# Side-chain replacements in a minibinder against RNA 2',3'-cyclic phosphodiesterase

The target was RNA 2',3'-cyclic phosphodiesterase from a Paracoccaceae bacterium.

Target sequence: MRCFLAIALADETRAALERLQADLPLGREVPAENLHLTLAFLDDRSVAELEALHDGLEALRLPAPRIEFAGLGVFGGKRPSSLHAAVAASAELRALHARIRGLAAVAGFALPRERFHPHVTLARFSGGLTTQDEMRLARYLGRFGSASVPGFTASAVTLFRSTLGRGAPVYDPLSDYPFGPAATDGA

Starting binder: QREYLSPDEVDAYWDEAADYIPNHADDDDAEVEELYEEAFRLMDNKDSTTEEDFEAVYQKARDLFSQ

Predicted complex (target, then binder):
Amino acid sequence: MRCFLAIALADETRAALERLQADLPLGREVPAENLHLTLAFLDDRSVAELEALHDGLEALRLPAPRIEFAGLGVFGGKRPSSLHAAVAASAELRALHARIRGLAAVAGFALPRERFHPHVTLARFSGGLTTQDEMRLARYLGRFGSASVPGFTASAVTLFRSTLGRGAPVYDPLSDYPFGPAATDGA
Amino acid sequence: QREYLSPDEVDAYWDEAADYIPNHADDDDAEVEELYEEAFRLMDNKDSTTEEDFEAVYQKARDLFSQ
């Protein structure tokens, strides 16, 4: 079972990202219901491995992180592979990411090293972009790259199953892990 | 005879690779550049791309990021 952990978007944030997608003149847009902030890829896992991780996630008591956006960006090598909305790697979000990876290690996962670049993928470029396409993308980024996207306070970490179907991945939510109350300062 | 993926299936495998690589590496790493180049070669040759071709790219990525 191929899985990942992510934060789902608030409705206002999703709507703003959809508007940015509507202005993009190229690529394959991520359906609005699939927009998410990935925290960890878990790869193909057994039910037993996922049950151990589930127990750790149910006990998670981190404060709800604030998610703030930091403009649009492009990933890829010499050729663009995707367009994304960048998310600020705040201390809260880095702590959540580190805690989740620690829970995975305790559950017996050997996750690869990560460079934490929090983002929401908006579109993918499957196949080479022509010179004209790259000019259109650059023009889009010039106009919209600093667009304000409303932030939100995350409600839960969600475990998703990813199924490769005909045409596109299907993401099924398997479980939600709500954030707990803020840590007590009296320690 | 090998069973080739449909163009839509190749796109789905590409979408997964395009999500996976940036979560694990910076774009300016030469070995990451090679991963992108290999994945794009498969996209440039959709008519002759198999599931095993993409699994080989994923395995290279997992090996690289486990070091």

All structures and binding effects described here came from computation, and none was measured.

Round 1. Y13N/D27N/M43R/D44E gave a large predicted loss against the starting design, which remained the template, the best design so far. Binder Y13 had rested against target L164 and M43 against target S126, while D27 hydrogen-bonded to the target's G76 backbone and D44 paired with target R79. The variant could not be placed reliably, so the costly replacement could not be identified.

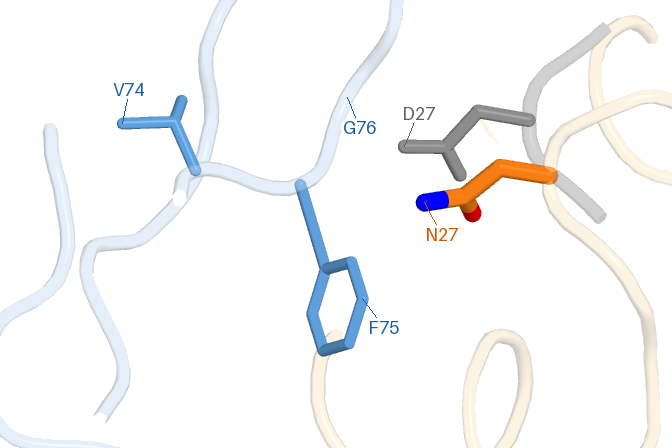
D27N near target V74, F75 and G76, with the old side chain gray, the new one orange and target residues blue. The close-ups each come from a single predicted structure, whose polar contacts are dashed; the text counts only contacts that most of the models share.

Round 2. D11A/E16L/Y20I/H24Y was predicted to diminish binding. The binder gave up acids paired with target R28 and R2, and changed the side chains lying against target F41, P112 and E114. Poorer charge complementarity was a plausible cause, but the modelled complex was too uncertain to confirm it.

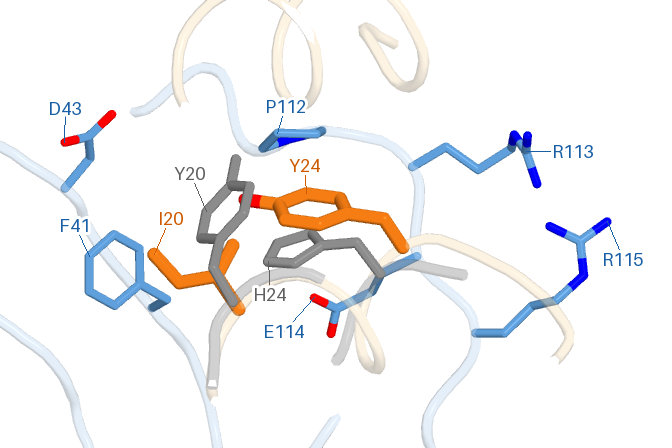
H24Y and Y20I with target F41, D43 and P112 through R115.

Round 3. W14L/D19Q/P22I was predicted to destabilize the complex greatly. In the template, W14 touched target S81 and S126 and hydrogen-bonded to the target's F125 backbone, D19 formed a salt bridge with target R124, and P22 met target F75. Leucine lacked the indole's hydrogen-bond donor and glutamine the charge, but no dependable binding geometry emerged to show what mattered.

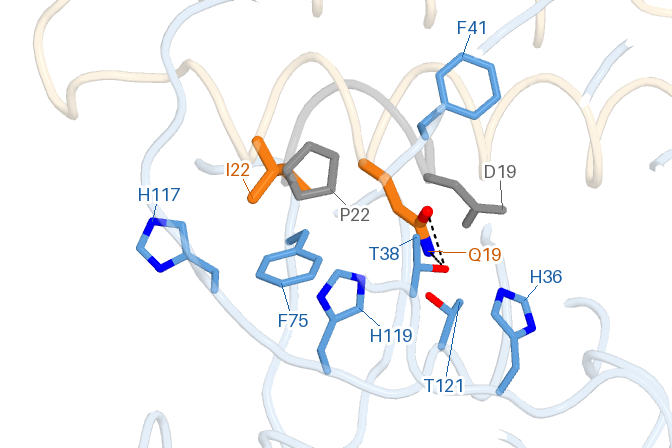
D19Q and P22I near target T38, F41, F75 and H119.

Round 4. W14F/N23F/E33Q/F40H produced a predicted gain and became the template. Binder N23 had touched only target F41, whereas F23 lay against target T38, L39, A40, F41, E114 and F116 and made a backbone hydrogen bond with target R115. Binder H40 added hydrogen bonds to target R79, Q33 retained the bond to the target's K78 backbone, and F14 lost the tryptophan's hydrogen bond. Covering a largely nonpolar patch with F23 probably helped, although no replacement was isolated.

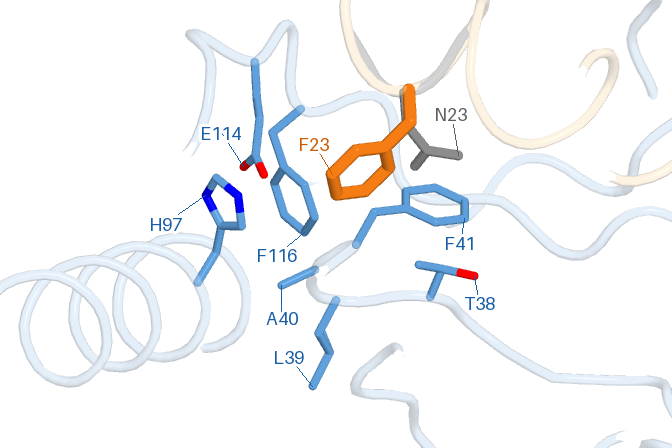
N23F among target T38, L39, A40, F41, E114 and F116.

Round 5. Y13W/P22A left predicted binding about level and was not kept. Binder W13 still met target L164, and A22 still met target F75, although F23 lost its backbone bond to target R115. Both sites seemed to tolerate a side chain of similar character.

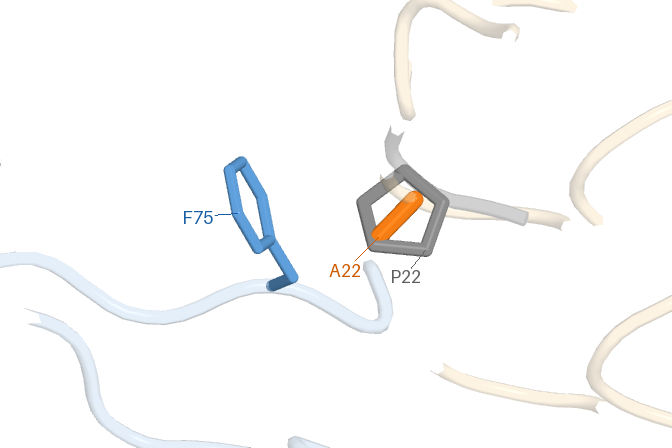
P22A beside target F75.

Round 6. E16Q/F23L/D26E brought a predicted loss. Binder L23 reached only T38 of the target patch that phenylalanine had covered. Q16 exchanged a salt bridge with target R2 for a hydrogen bond, and E26 held on to target H117 but no longer paired with target R115. Reduced nonpolar contact and the missing charge pairs could both have contributed.

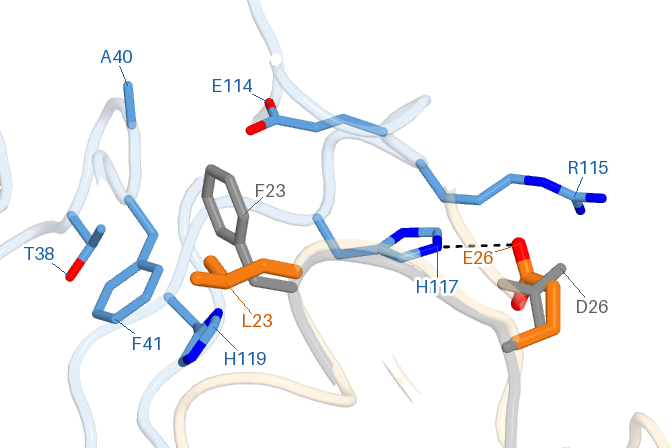
F23L and D26E with target T38, F41, R115 and H117.

Round 7. D19H/E55S/R62E was predicted to diminish binding sharply. The replacements removed salt bridges to target R124, R2 and D43, respectively, and binder E62 now put a negative charge beside that aspartate. Binder D15 also traded its salt bridge with target R124 for a backbone hydrogen bond. A new hydrogen bond from H19 to target T38 apparently could not offset the electrostatic cost.

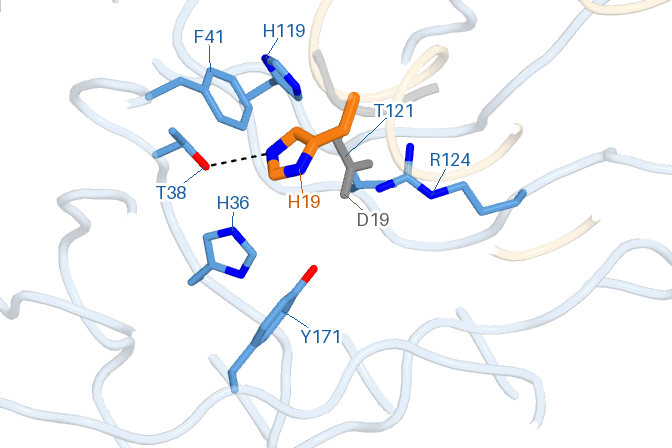
D19H near target T38, F41 and R124.

Round 8. A12Y/H24L/S66Y was predicted to destabilize the complex. The tyrosines found more surface, Y12 around target L164 and Y66 along target A110 to P112. However, binder Y13 lost its own contact with L164, and L24 lacked the histidine's contacts with target F41 and E114. The added bulk may have displaced useful interactions.

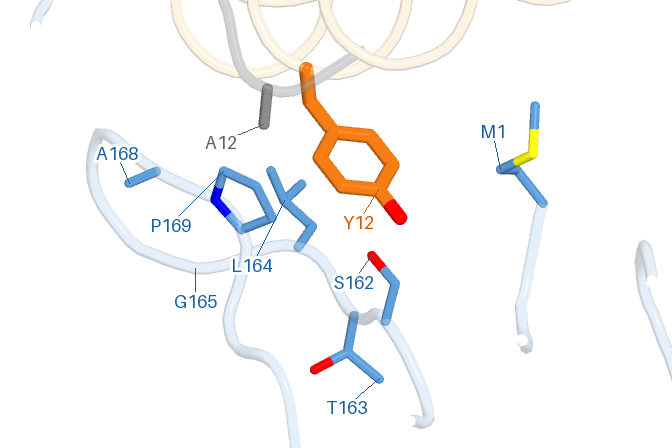
A12Y beside target T163, L164 and P169.

Round 9. With F14Y/R62K/Q67H, predicted binding was essentially unchanged, so the round 4 template stayed. The binder's ring at position 14 shifted from target S81 to S126, K62 preserved the salt bridge with target D43, and H67 only grazed target R113. Retaining aromatic character and positive charge appeared sufficient.

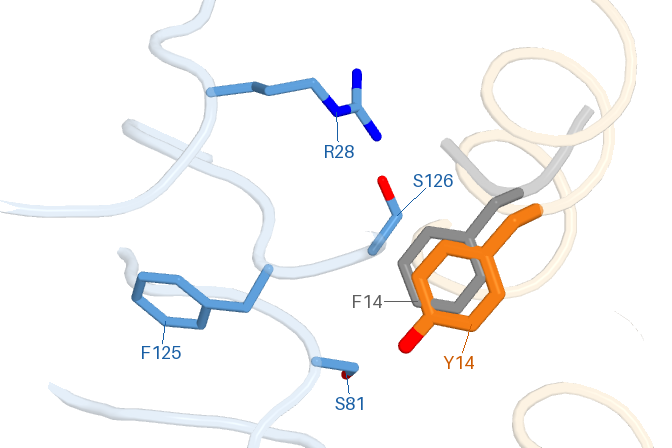
F14Y with target R28, S81, F125 and S126.

Round 10. A12H/D19W/H40Y/Y58D led to a large predicted loss. Binder W19 reached target F4, T38 and F41 but could not pair with target R124. The salt bridges from binder D11 to target R28 and from D15 to target R124 also disappeared, and D58 lost the tyrosine's contact with target R2. Extra nonpolar contact seemed a poor trade for these arginine interactions.

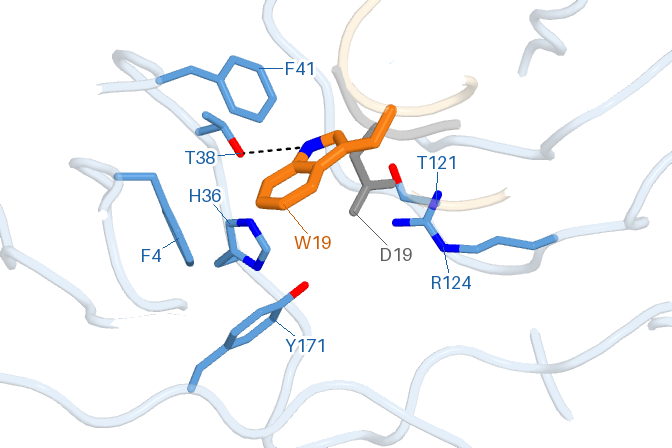
D19W among target F4, T38, F41 and R124.

Round 11. D8E/D11L/A25G/M43V was predicted to destabilize the complex severely. The binder settled in a different orientation, with no lasting target contact from E8, L11 or V43. Their predecessors had touched target R166, G167, R28 and S126. Losing the salt bridge from binder D11 to target R28 may have contributed, but the rearrangement obscured individual effects.

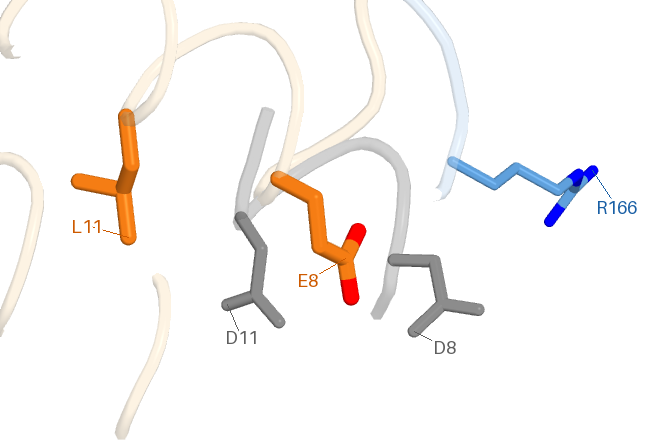
D8E and D11L near target R166, with the old binder overlaid on the new pose.

Round 12. For A25M/D27G/Q67L, the predicted loss was large. Binder D27 had nestled against target F75 and hydrogen-bonded to the backbone of target G76 and G77, and glycine kept none of this. Neighbouring binder D26 also lost its bond to target H117, while L67 gained closer contact with target R113. The binder's loop had probably lost an anchor and become more flexible.

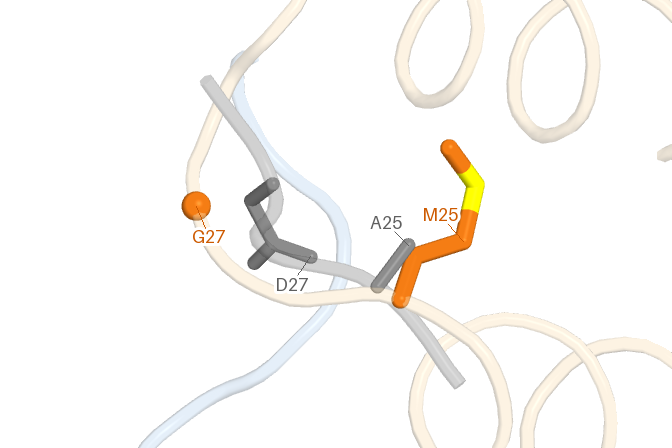
D27G and A25M, with the old binder overlaid on the new pose.

Round 13. F14L/A18D/Y36E was predicted to diminish binding greatly. It removed binder rings that had leaned on target S81 and G76, and put a charge where A18 had brushed target S81 and S82. Burying a carboxylate there might have been costly, but no trustworthy placement was available to test that idea.

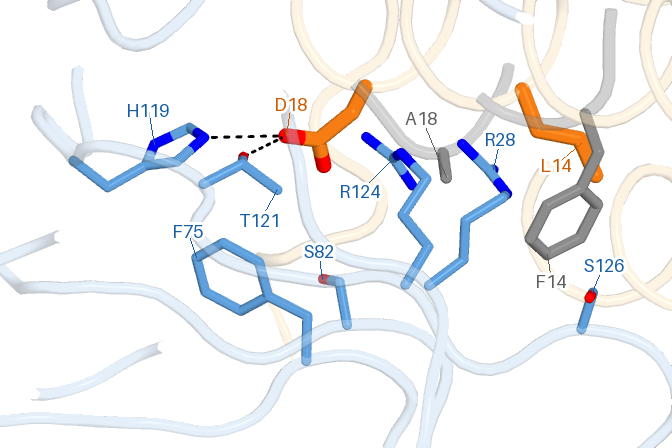
A18D and F14L near target F75, S82, R124 and S126.

Round 14. D11Q/A25E resulted in a large predicted loss. Binder Q11 hydrogen-bonded to target S126 but gave up the salt bridge with target R28, and D15 lost its bridge with target R124. E25 formed a new one with target R115, suggesting that a charge pair elsewhere could not substitute for those on the binder's first helix.

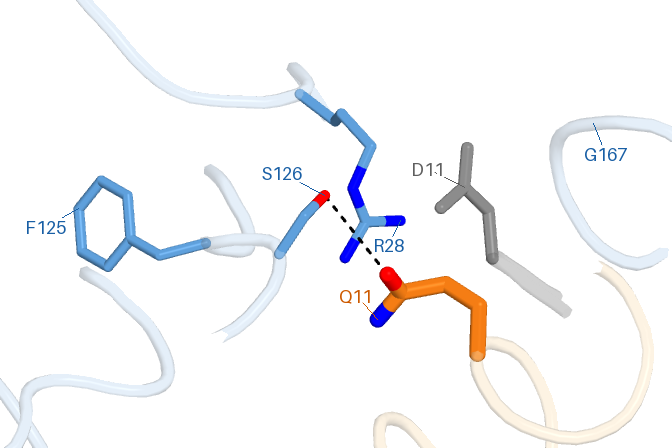
D11Q with target R28, F125 and S126.

Round 15. D19F/F23V/A25Y made little difference to predicted binding and was set aside. Binder F19 had no salt bridge but sat among target F4, F41 and Y171, while V23 left the phenylalanine's patch for target F75. Y25 lay against target R115, and binder Y20 gained hydrogen bonds to target R2 and D43. These additions may have balanced the losses, so neither D19 nor F23 appeared indispensable.

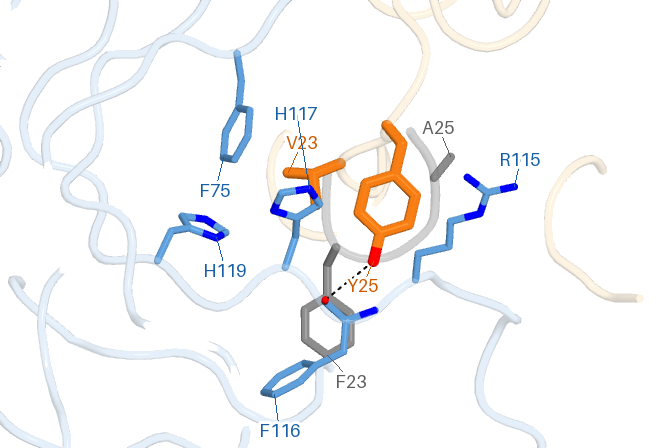
F23V and A25Y near target F75, R115 and H117, with the old binder overlaid on the new pose.

Round 16. Y13W/E37D/M43V was predicted to boost binding and succeeded the round 4 design as the template. W13 and V43 retained the contacts with target L164 and S126, and D37, like E37, had no steady partner. Elsewhere, binder F14 reached target F125, and L64 gained a backbone hydrogen bond to target R113. The replaced residues' own contacts did not explain the gain.

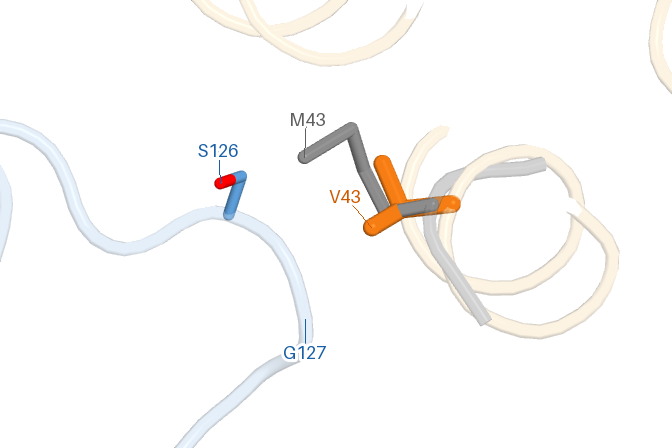
M43V beside target S126 and G127.

Round 17. A18V/P22A was predicted to stabilize the complex and was carried forward. Binder V18 pressed against target S81, which alanine had only skimmed, and A22 stayed against target F75. Binder H40 gained a hydrogen bond to target S81, and the backbone bond with target R115 passed from binder F23 to H24. Because P22A had been part of a neutral pair in round 5, valine filling a small gap was the likelier explanation, though it was never tested alone.

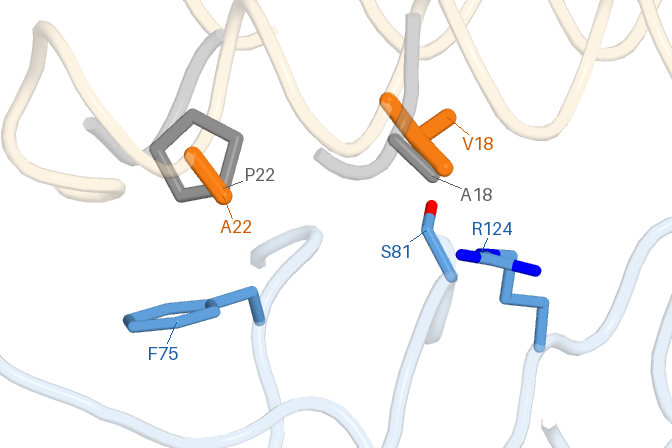
P22A and A18V with target F75, S81 and R124.

Round 18. A12I/H40E/S66Y gave a predicted loss. Binder I12 made fuller contact around target L164, E40 paired with target R79, and Y66 hydrogen-bonded to target D43 and R45. Against this, the histidine's bond to target S81 disappeared, as did bonds from binder D27 and Q33 to the target backbone at G77 and G76. The hold on this target loop may have mattered more than the additions.

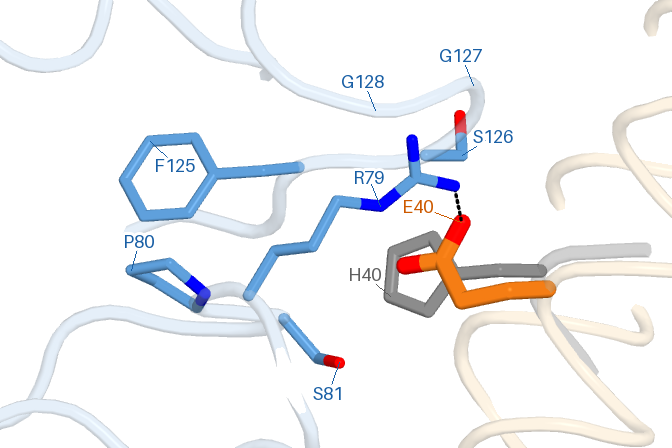
H40E near target R79, P80, S81 and S126.

The best design overall was the round 17 template, carrying Y13W/W14F/A18V/P22A/N23F/E33Q/E37D/F40H/M43V. It showed a large predicted gain over the start, and its interface was modelled with confidence.

Final binder: QREYLSPDEVDAWFDEAVDYIAFHADDDDAEVQELYDEAHRLVDNKDSTTEEDFEAVYQKARDLFSQ

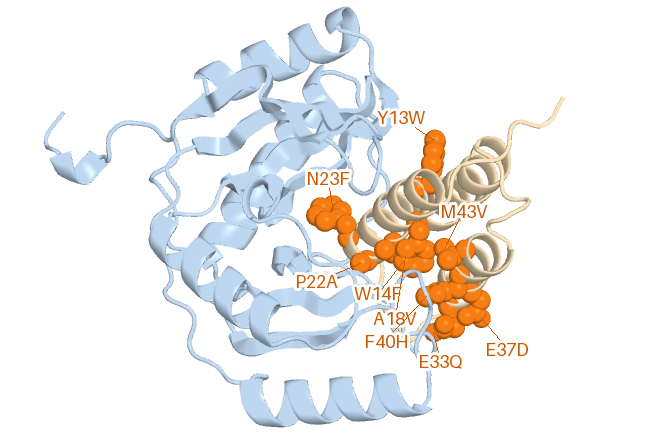
The final complex, with the target pale blue, the binder pale orange and side chains differing from the start as orange spheres.

The predictions favored an acidic first helix, with binder D11, D15 and D19 facing target R28 and R124. Around these charges they favored aromatic rings: W13 against target L164, F14 against target F125, Y20 against target F41, and F23 across the target patch formed by T38 to F41 and F116. Small nonpolar residues suited binder positions 18 and 22, beside target S81 and F75. Binder D27, Q33 and H40 supplied hydrogen bonds along target G76 to S81, while H24 and D26 engaged target R115 and H117.

The changes to avoid were inferred from combined replacements. Predicted losses accompanied neutralizing binder D11, replacing D27, putting leucine at position 14, or placing an acid at position 62 beside target D43. Binder D19 and F23 were given up without a predicted loss only when new aromatic contacts and hydrogen bonds appeared together. Larger side chains at binder positions 12 and 66 touched more of the target but never came with a predicted gain. Overall, the predictions favored added contact that left the arginine salt bridges and loop hydrogen bonds intact.